Interviewer: The target is the C-deglycosylation enzyme beta subunit from an unclassified Novosphingobium, possibly just one domain of it.

Target sequence: MLPVERVIAENGLHICADGVRIDVRLPWYRSLPLSTIEIEALSIGGTPIDLTSVRFELEGKRWDFHQLAEQTDAFWFVLDQAQLLVPGQTLEPGSEHEVAVTIALYPPYIPGMRRSNSQKLTLKALEGKVQ

Starting minibinder sequence: MSIRERLIELVEELIEKEGEDSEDYIILVRILSDLEQEAIPDRELDSVIEFLSQEFTSEEFQRIIRRFLESQ

The two are predicted to dock like this:
Amino acid sequence: MLPVERVIAENGLHICADGVRIDVRLPWYRSLPLSTIEIEALSIGGTPIDLTSVRFELEGKRWDFHQLAEQTDAFWFVLDQAQLLVPGQTLEPGSEHEVAVTIALYPPYIPGMRRSNSQKLTLKALEGKVQ
Amino acid sequence: MSIRERLIELVEELIEKEGEDSEDYIILVRILSDLEQEAIPDRELDSVIEFLSQEFTSEEFQRIIRRFLESQ
Repeated sequence: MLPVERVIAENGLHICADGVRIDVRLPWYRSLPLSTIEIEALSIGGTPIDLTSVRFELEGKRWDFHQLAEQTDAFWFVLDQAQLLVPGQTLEPGSEHEVAVTIALYPPYIPGMRRSNSQKLTLKALEGKVQ
Repeated sequence: MSIRERLIELVEELIEKEGEDSEDYIILVRILSDLEQEAIPDRELDSVIEFLSQEFTSEEFQRIIRRFLESQ
């Protein structure tokens, strides 16, 4: 049986100087434009995070969630991980937290399809991730 | 037989097991088309396998996928 790594990457909870980053995977079989992606929910330790404060990071670029809808020429390639940055958030190194992420996608070549993909995973907070 | 050709055969077998009115059927048919048209590059074919394993969790589908994986 293949590992079940659907939305949240293994070891994907990182403590950085500018906040906490959560590594996420595209929950689809092929690459999609960012304009077809929506982050619906994020929580850490059972506490919902205000999505207006969270940033989406991919390939060294950063967007507020509301900016994703305009990114018709930027692609999330299926082999690349993105990061959800929670600015100013702190966690104790080595502490464990339940992280929940919900990502919706709308593949443009399947009209009317909207898939919401949720995962909940307990992760150890790791230091040292370079942004 | 190339991994793409083997994957096409896998997806065709999965399609035979799905009802034509289901969302799963629609996704499988699109995956098949994308494989045949080479819309998915060779380096990303493992992602298709991973997606199939994660999305189609019935015992029958998992048995078919496992047989595919064991045959290399």

Designer: All structures and binding effects here are predicted by computation, not measured in a laboratory.

Interviewer: The first trial combines I31L, D34S, E50Q and Q54N in the binder. I claim they would impair recognition of the target. True?

Designer: True, predicted recognition is severely impaired. In the starting design, binder Ile31 rests on target Tyr29, while binder Asp34 hydrogen-bonds to that tyrosine and forms a salt bridge with target Arg30. Binder Glu50 pairs with target Arg25, and Gln54 only grazes the target. The variant has no reliable pose. Losing both salt bridges could matter, but no single mutation can be blamed. The starting design remains the template, meaning the best so far.

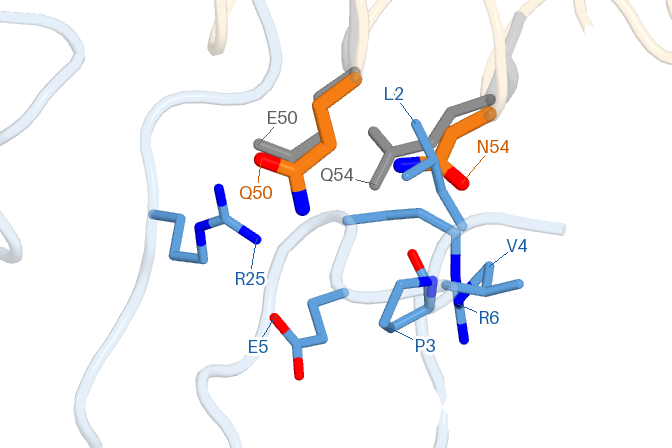
Q54N and E50Q laid onto the earlier pose near target Pro3, Val4 and Arg25, with old side chains gray, new ones orange and target residues blue. In every panel, a dashed line is a polar contact in that particular model; a bond that most other predictions lack is treated as absent in the text.

Interviewer: Does E50L alone weaken binding?

Designer: No, predicted binding looks unaffected. Leucine at this helix 3 position gives up the salt bridge and only brushes target Pro3, Glu5 and Arg25. Binder Glu55 gains a salt bridge with target Arg6, which may compensate, or the original pair may contribute little. The template stays.

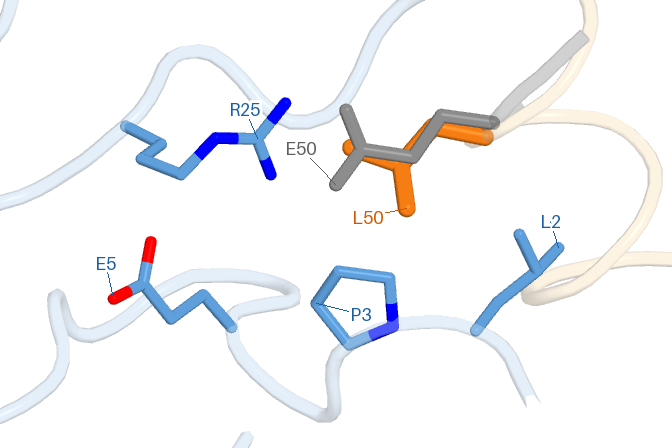
E50L beside target Pro3, Glu5 and Arg25.

Interviewer: How does R30Y fare against the target compared with the template?

Designer: It is predicted to fare better. In helix 2, the binder's Arg30 lies against target Tyr109 and Ile110 and hydrogen-bonds to the Tyr109 backbone. Tyrosine loses that bond but keeps both packing partners. A broad, uncharged ring plausibly suits this hydrophobic loop better than a flexible, charged chain. R30Y enters the template.

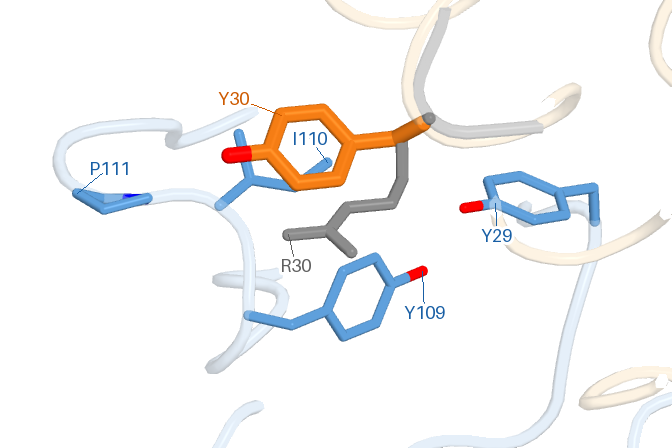
R30Y with target Tyr29, Tyr109, Ile110 and Pro111.

Interviewer: Is Q54I deleterious to binding?

Designer: No, it is predicted to be neutral. In the template, Gln54 on helix 3 leans on target Val4, whereas isoleucine meets target Pro3 and Arg6. That looks like an even trade along the target's N-terminal loop, and it is not kept.

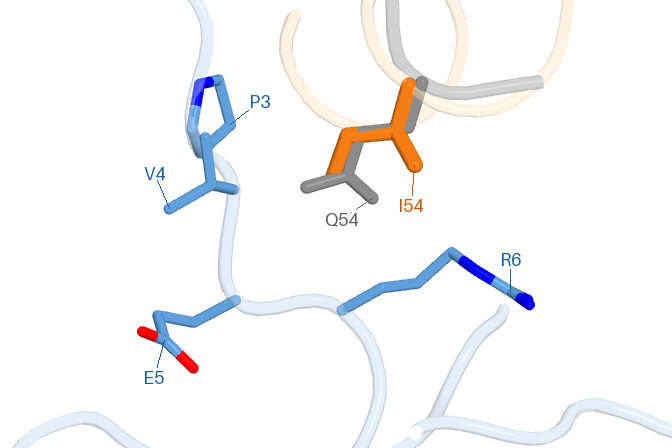
Q54I near target Pro3, Val4, Glu5 and Arg6.

Interviewer: Suppose I say I31M would impair recognition. True?

Designer: Not true; predicted recognition stays steady. Methionine covers target Tyr29 from helix 2, as isoleucine does, and the binder's loop residue Ile40 picks up contact with target Arg30. Either hydrophobic side chain seems adequate against the ring. The template keeps Ile31.

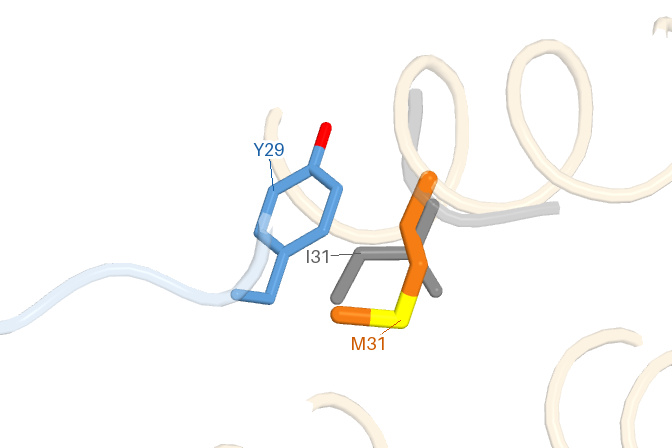
I31M next to target Tyr29.

Interviewer: Do I31L, D34E, V48Y and E50N together weaken binding?

Designer: Yes, drastically in the prediction, and no dependable pose emerges. In the template, binder Ile31, Asp34 and Val48 all touch target Tyr29, and Glu50 pairs with target Arg25. Glutamate keeps the charge at 34 but reaches farther, and tyrosine at 48 adds bulk. Crowding around Tyr29 is a possible cause, though the effects cannot be separated. None is kept.

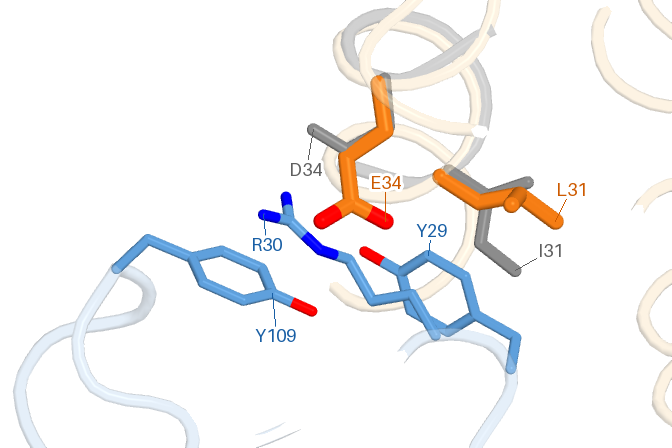
D34E and I31L laid onto the earlier pose by target Tyr29, Arg30 and Tyr109.

Interviewer: How does D34T compare with the template?

Designer: It fares worse in the prediction. Threonine on helix 2 still touches target Tyr29 and Arg30, and hydrogen-bonds to the arginine. But the aspartate's salt bridge and its hydrogen bond to Tyr29 are gone, and binder Ile40 loses contact with Tyr29 too. I infer that a neutral hydroxyl cannot replace a carboxylate serving both target residues. Asp34 stays.

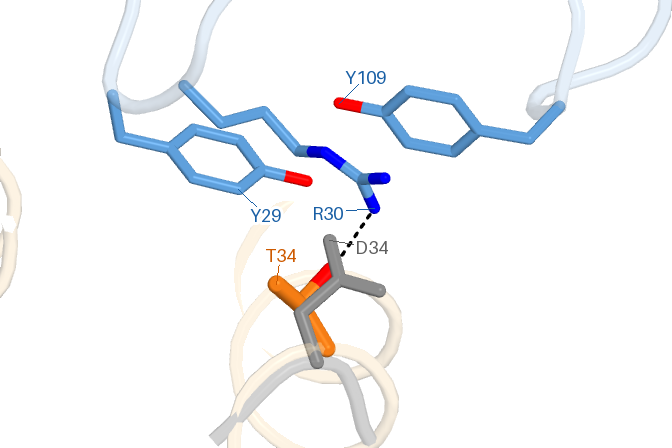
D34T with target Tyr29, Arg30 and Tyr109.

Interviewer: Is the combination of D34H, R43D, E44R and E55M deleterious?

Designer: Yes, it is predicted to be highly deleterious, leaving no credible pose. It removes binder Asp34's carboxylate and Glu55's salt bridges to target Arg6 and Arg115. It also reverses two charges on helix 3, where Arg43 skims target Leu79 and Glu44 rests on target Val78 and Leu79. Stripping acids that face arginines is a plausible cause, but remains unproven. The template is unchanged.

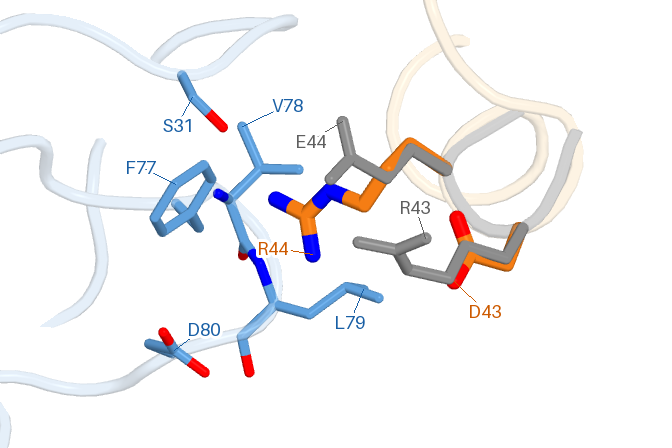
E44R and R43D laid onto the earlier pose near target Val78, Leu79 and Asp80.

Interviewer: My next statement is that D34I, F51Y, S53V and L69W would impair recognition. True?

Designer: True, predicted recognition falls sharply, and the variant cannot be placed with confidence. Isoleucine can make neither of binder Asp34's polar interactions. In the template, binder Phe51 sits against target Trp28 and Tyr29, Leu69 on helix 4 touches target Leu2, and Ser53 has no lasting contact. The result at 34 fits the threonine trial, but the other mutations may contribute. All are dropped.

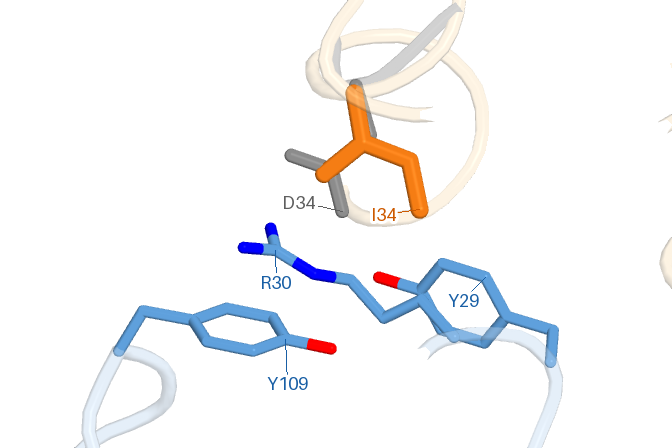
D34I laid onto the earlier pose beside target Tyr29, Arg30 and Tyr109.

Interviewer: Does F51Y weaken binding on its own?

Designer: No, modelled binding is about the same. Tyrosine keeps the aromatic contact from helix 3 to target Trp28 and Tyr29 and also reaches target Pro27, while binder Asp24 gains a salt bridge with target Arg115. The added contacts bring no clear benefit, so Phe51 stays. This mutation alone does not account for the previous trial's drop.

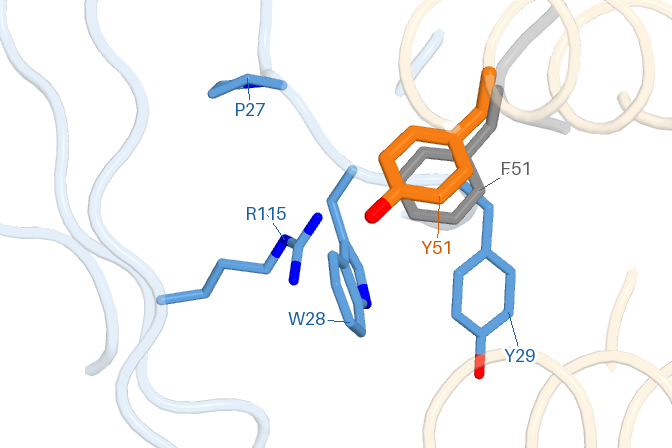
F51Y with target Pro27, Trp28, Tyr29 and Arg115.

Interviewer: How would you describe I27Q relative to the template?

Designer: It is predicted to fare worse. Binder Ile27, on helix 2, nestles among target Trp28, Met113 and Arg115, but glutamine holds only Trp28. A turn away, binder Glu23 loses its contact with Met113 and its salt bridge to Arg115. A polar amide probably suits this largely hydrophobic patch poorly, loosening that stretch of helix. Ile27 is retained.

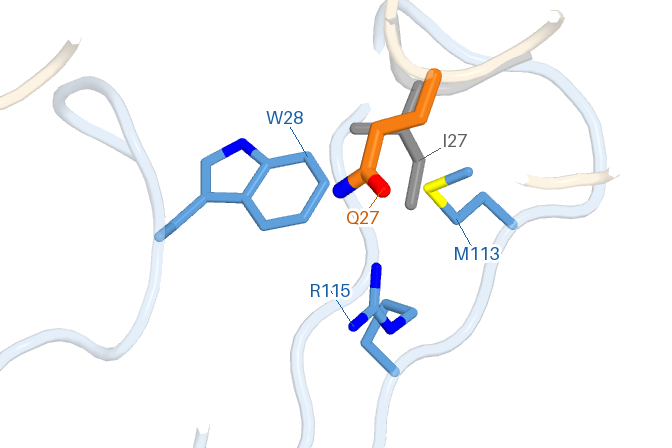
I27Q near target Trp28, Met113 and Arg115.

Interviewer: Is E50M deleterious to binding?

Designer: No, the prediction is neutral. Methionine only brushes target Arg25, where glutamate forms a salt bridge. Together with the leucine result, that suggests the bridge is dispensable and that a hydrophobic replacement finds little to hold. The template does not change.

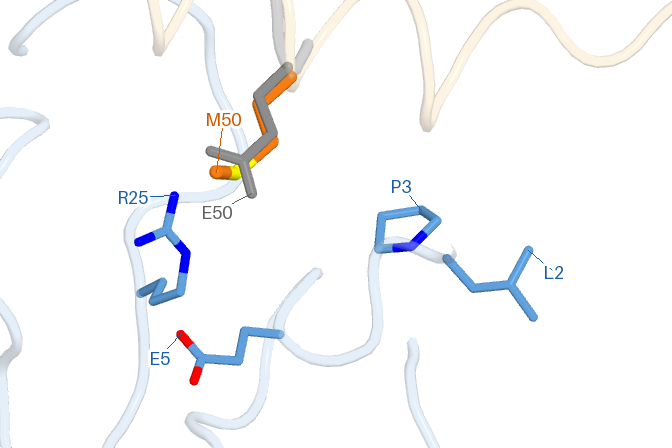
E50M beside target Pro3, Glu5 and Arg25.

Interviewer: S47D, V48Y, I49F and E55D would impair recognition. True or not?

Designer: True, the predicted loss is large, with no trustworthy pose. All lie on helix 3. In the template, Ser47 touches target Val78, Val48 touches target Tyr29, Ile49 has no consistent partner, and Glu55 pairs with target Arg6 and Arg115. A charge against Val78, extra bulk beside Tyr29 or a shorter acid could each hurt. V48Y has now appeared in two sharply worse variants, but never alone. Nothing is carried forward.

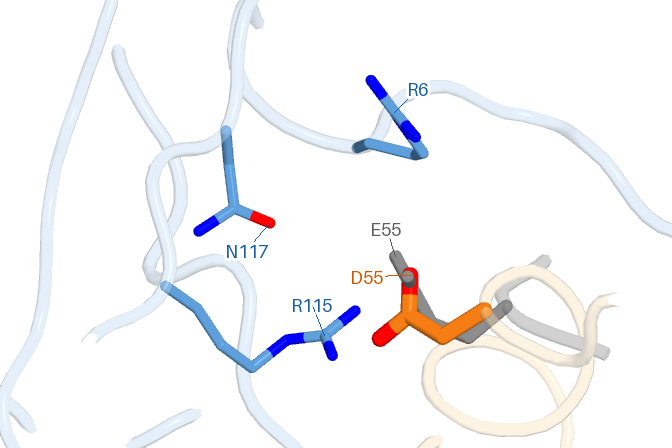
E55D laid onto the earlier pose near target Arg6, Arg115 and Asn117.

Interviewer: Does E44D weaken binding?

Designer: No, computed binding looks unaffected. Binder Glu44 lies against target Val78 and Leu79, while the shorter aspartate reaches only Val78. The Leu79 contact seems to add little from this position. Glu44 stays in the template.

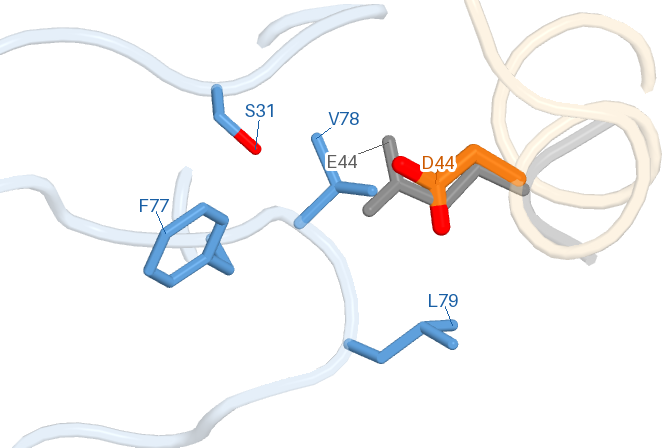
E44D with target Phe77, Val78 and Leu79.

Interviewer: How does the variant with E38R, S47A, E50S and Q54I fare against the template?

Designer: It fares better in the prediction. Binder position 38, in a loop, has no stable target contact before or after. Ala47 touches target Val78 as serine does, Ser50 gives up the bridge to target Arg25, and Ile54 skims target Pro3 through Arg6 instead of resting on Val4. These contacts do not explain the gain. Alanine favors helices and may suit a valine neighbor, but no mutation can take the credit, and Q54I alone is predicted to be neutral. All four join the template.

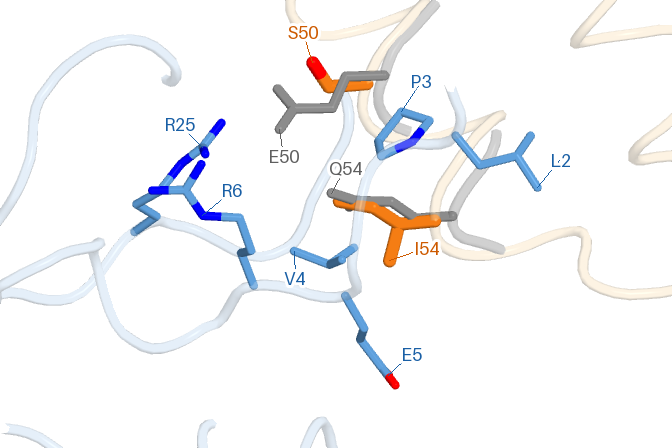
Q54I and E50S near target Pro3, Val4, Arg6 and Arg25.

Interviewer: Is F51Y deleterious in this new template?

Designer: No, it is again predicted to be neutral. Binder Phe51 now already touches target Pro27, Trp28 and Tyr29, and tyrosine does the same, while binder Ile40 adds contact with target Arg30. The ring seems to do the work, with no evident benefit from the hydroxyl. Phenylalanine remains.

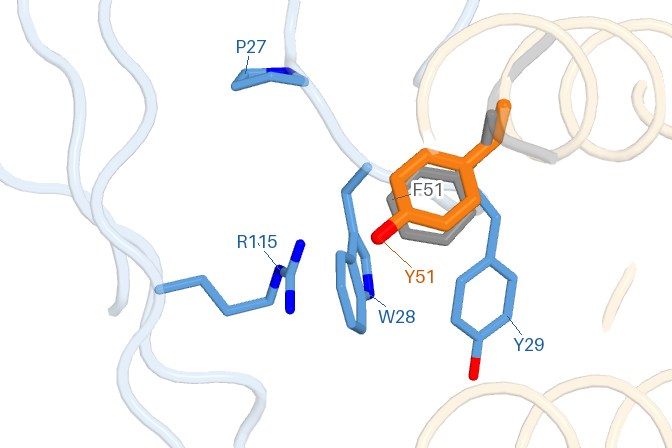
F51Y alongside target Pro27, Trp28, Tyr29 and Arg115.

Interviewer: Y30I would impair recognition. Is that true?

Designer: True, recognition is predicted to suffer. Isoleucine touches target Tyr109 and Ile110 just as the binder's tyrosine does, so the partners alone do not explain it. Since tyrosine outperforms both arginine and isoleucine, I infer that its broad aromatic face matters more than simply being hydrophobic. Tyr30 stays.

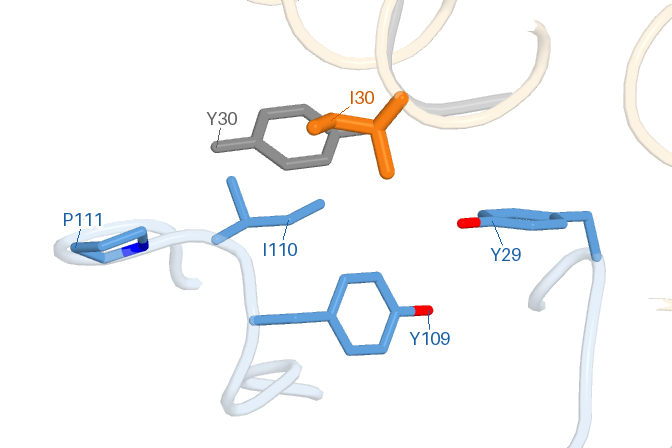
Y30I with target Tyr29, Tyr109, Ile110 and Pro111.

Interviewer: Which design is best overall?

Designer: The template carrying R30Y, E38R, S47A, E50S and Q54I. It is predicted to bind better than the starting design, and its interface is modelled with confidence.

Final sequence: MSIRERLIELVEELIEKEGEDSEDYIILVYILSDLEQRAIPDRELDAVISFLSIEFTSEEFQRIIRRFLESQ

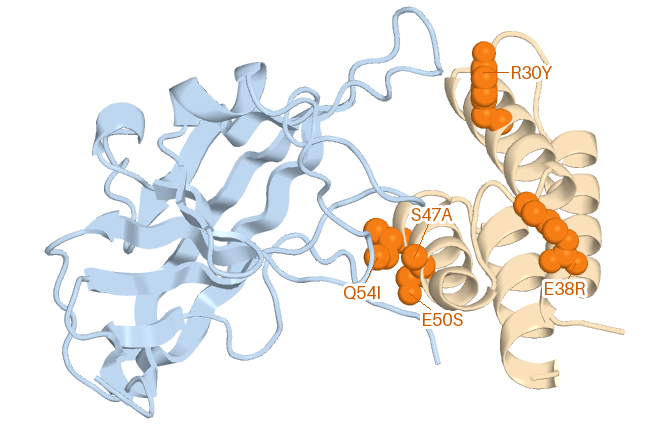
The whole final complex, with the target pale blue, the binder pale orange and side chains that differ from the start as orange spheres.

Interviewer: What does this target want from a binder?

Designer: The predictions favor two helices gathered around target Trp28 and Tyr29, with the clearest preferences on helix 2. Binder position 27 favors hydrophobic isoleucine against target Trp28, Met113 and Arg115. Position 30 favors tyrosine against target Tyr109 and Ile110, and position 34 favors aspartate, engaging target Tyr29 and Arg30. Isoleucine or methionine serves at 31, and phenylalanine or tyrosine at 51.

The best design also has binder Ile40 and Val48 against target Tyr29, a small Ala47 against target Val78, and Glu23 and Glu55 paired with target Arg115, though none of these is tested alone. Binder positions 44, 50 and 54 tolerate the single mutations tried, and the salt bridge from 50 looks optional.

The predictions argue against polar glutamine at 27, isoleucine in place of the ring at 30, and losing the carboxylate at 34. Bulk at 48 and replacing Glu55 also call for caution, although that evidence comes only from combined mutations.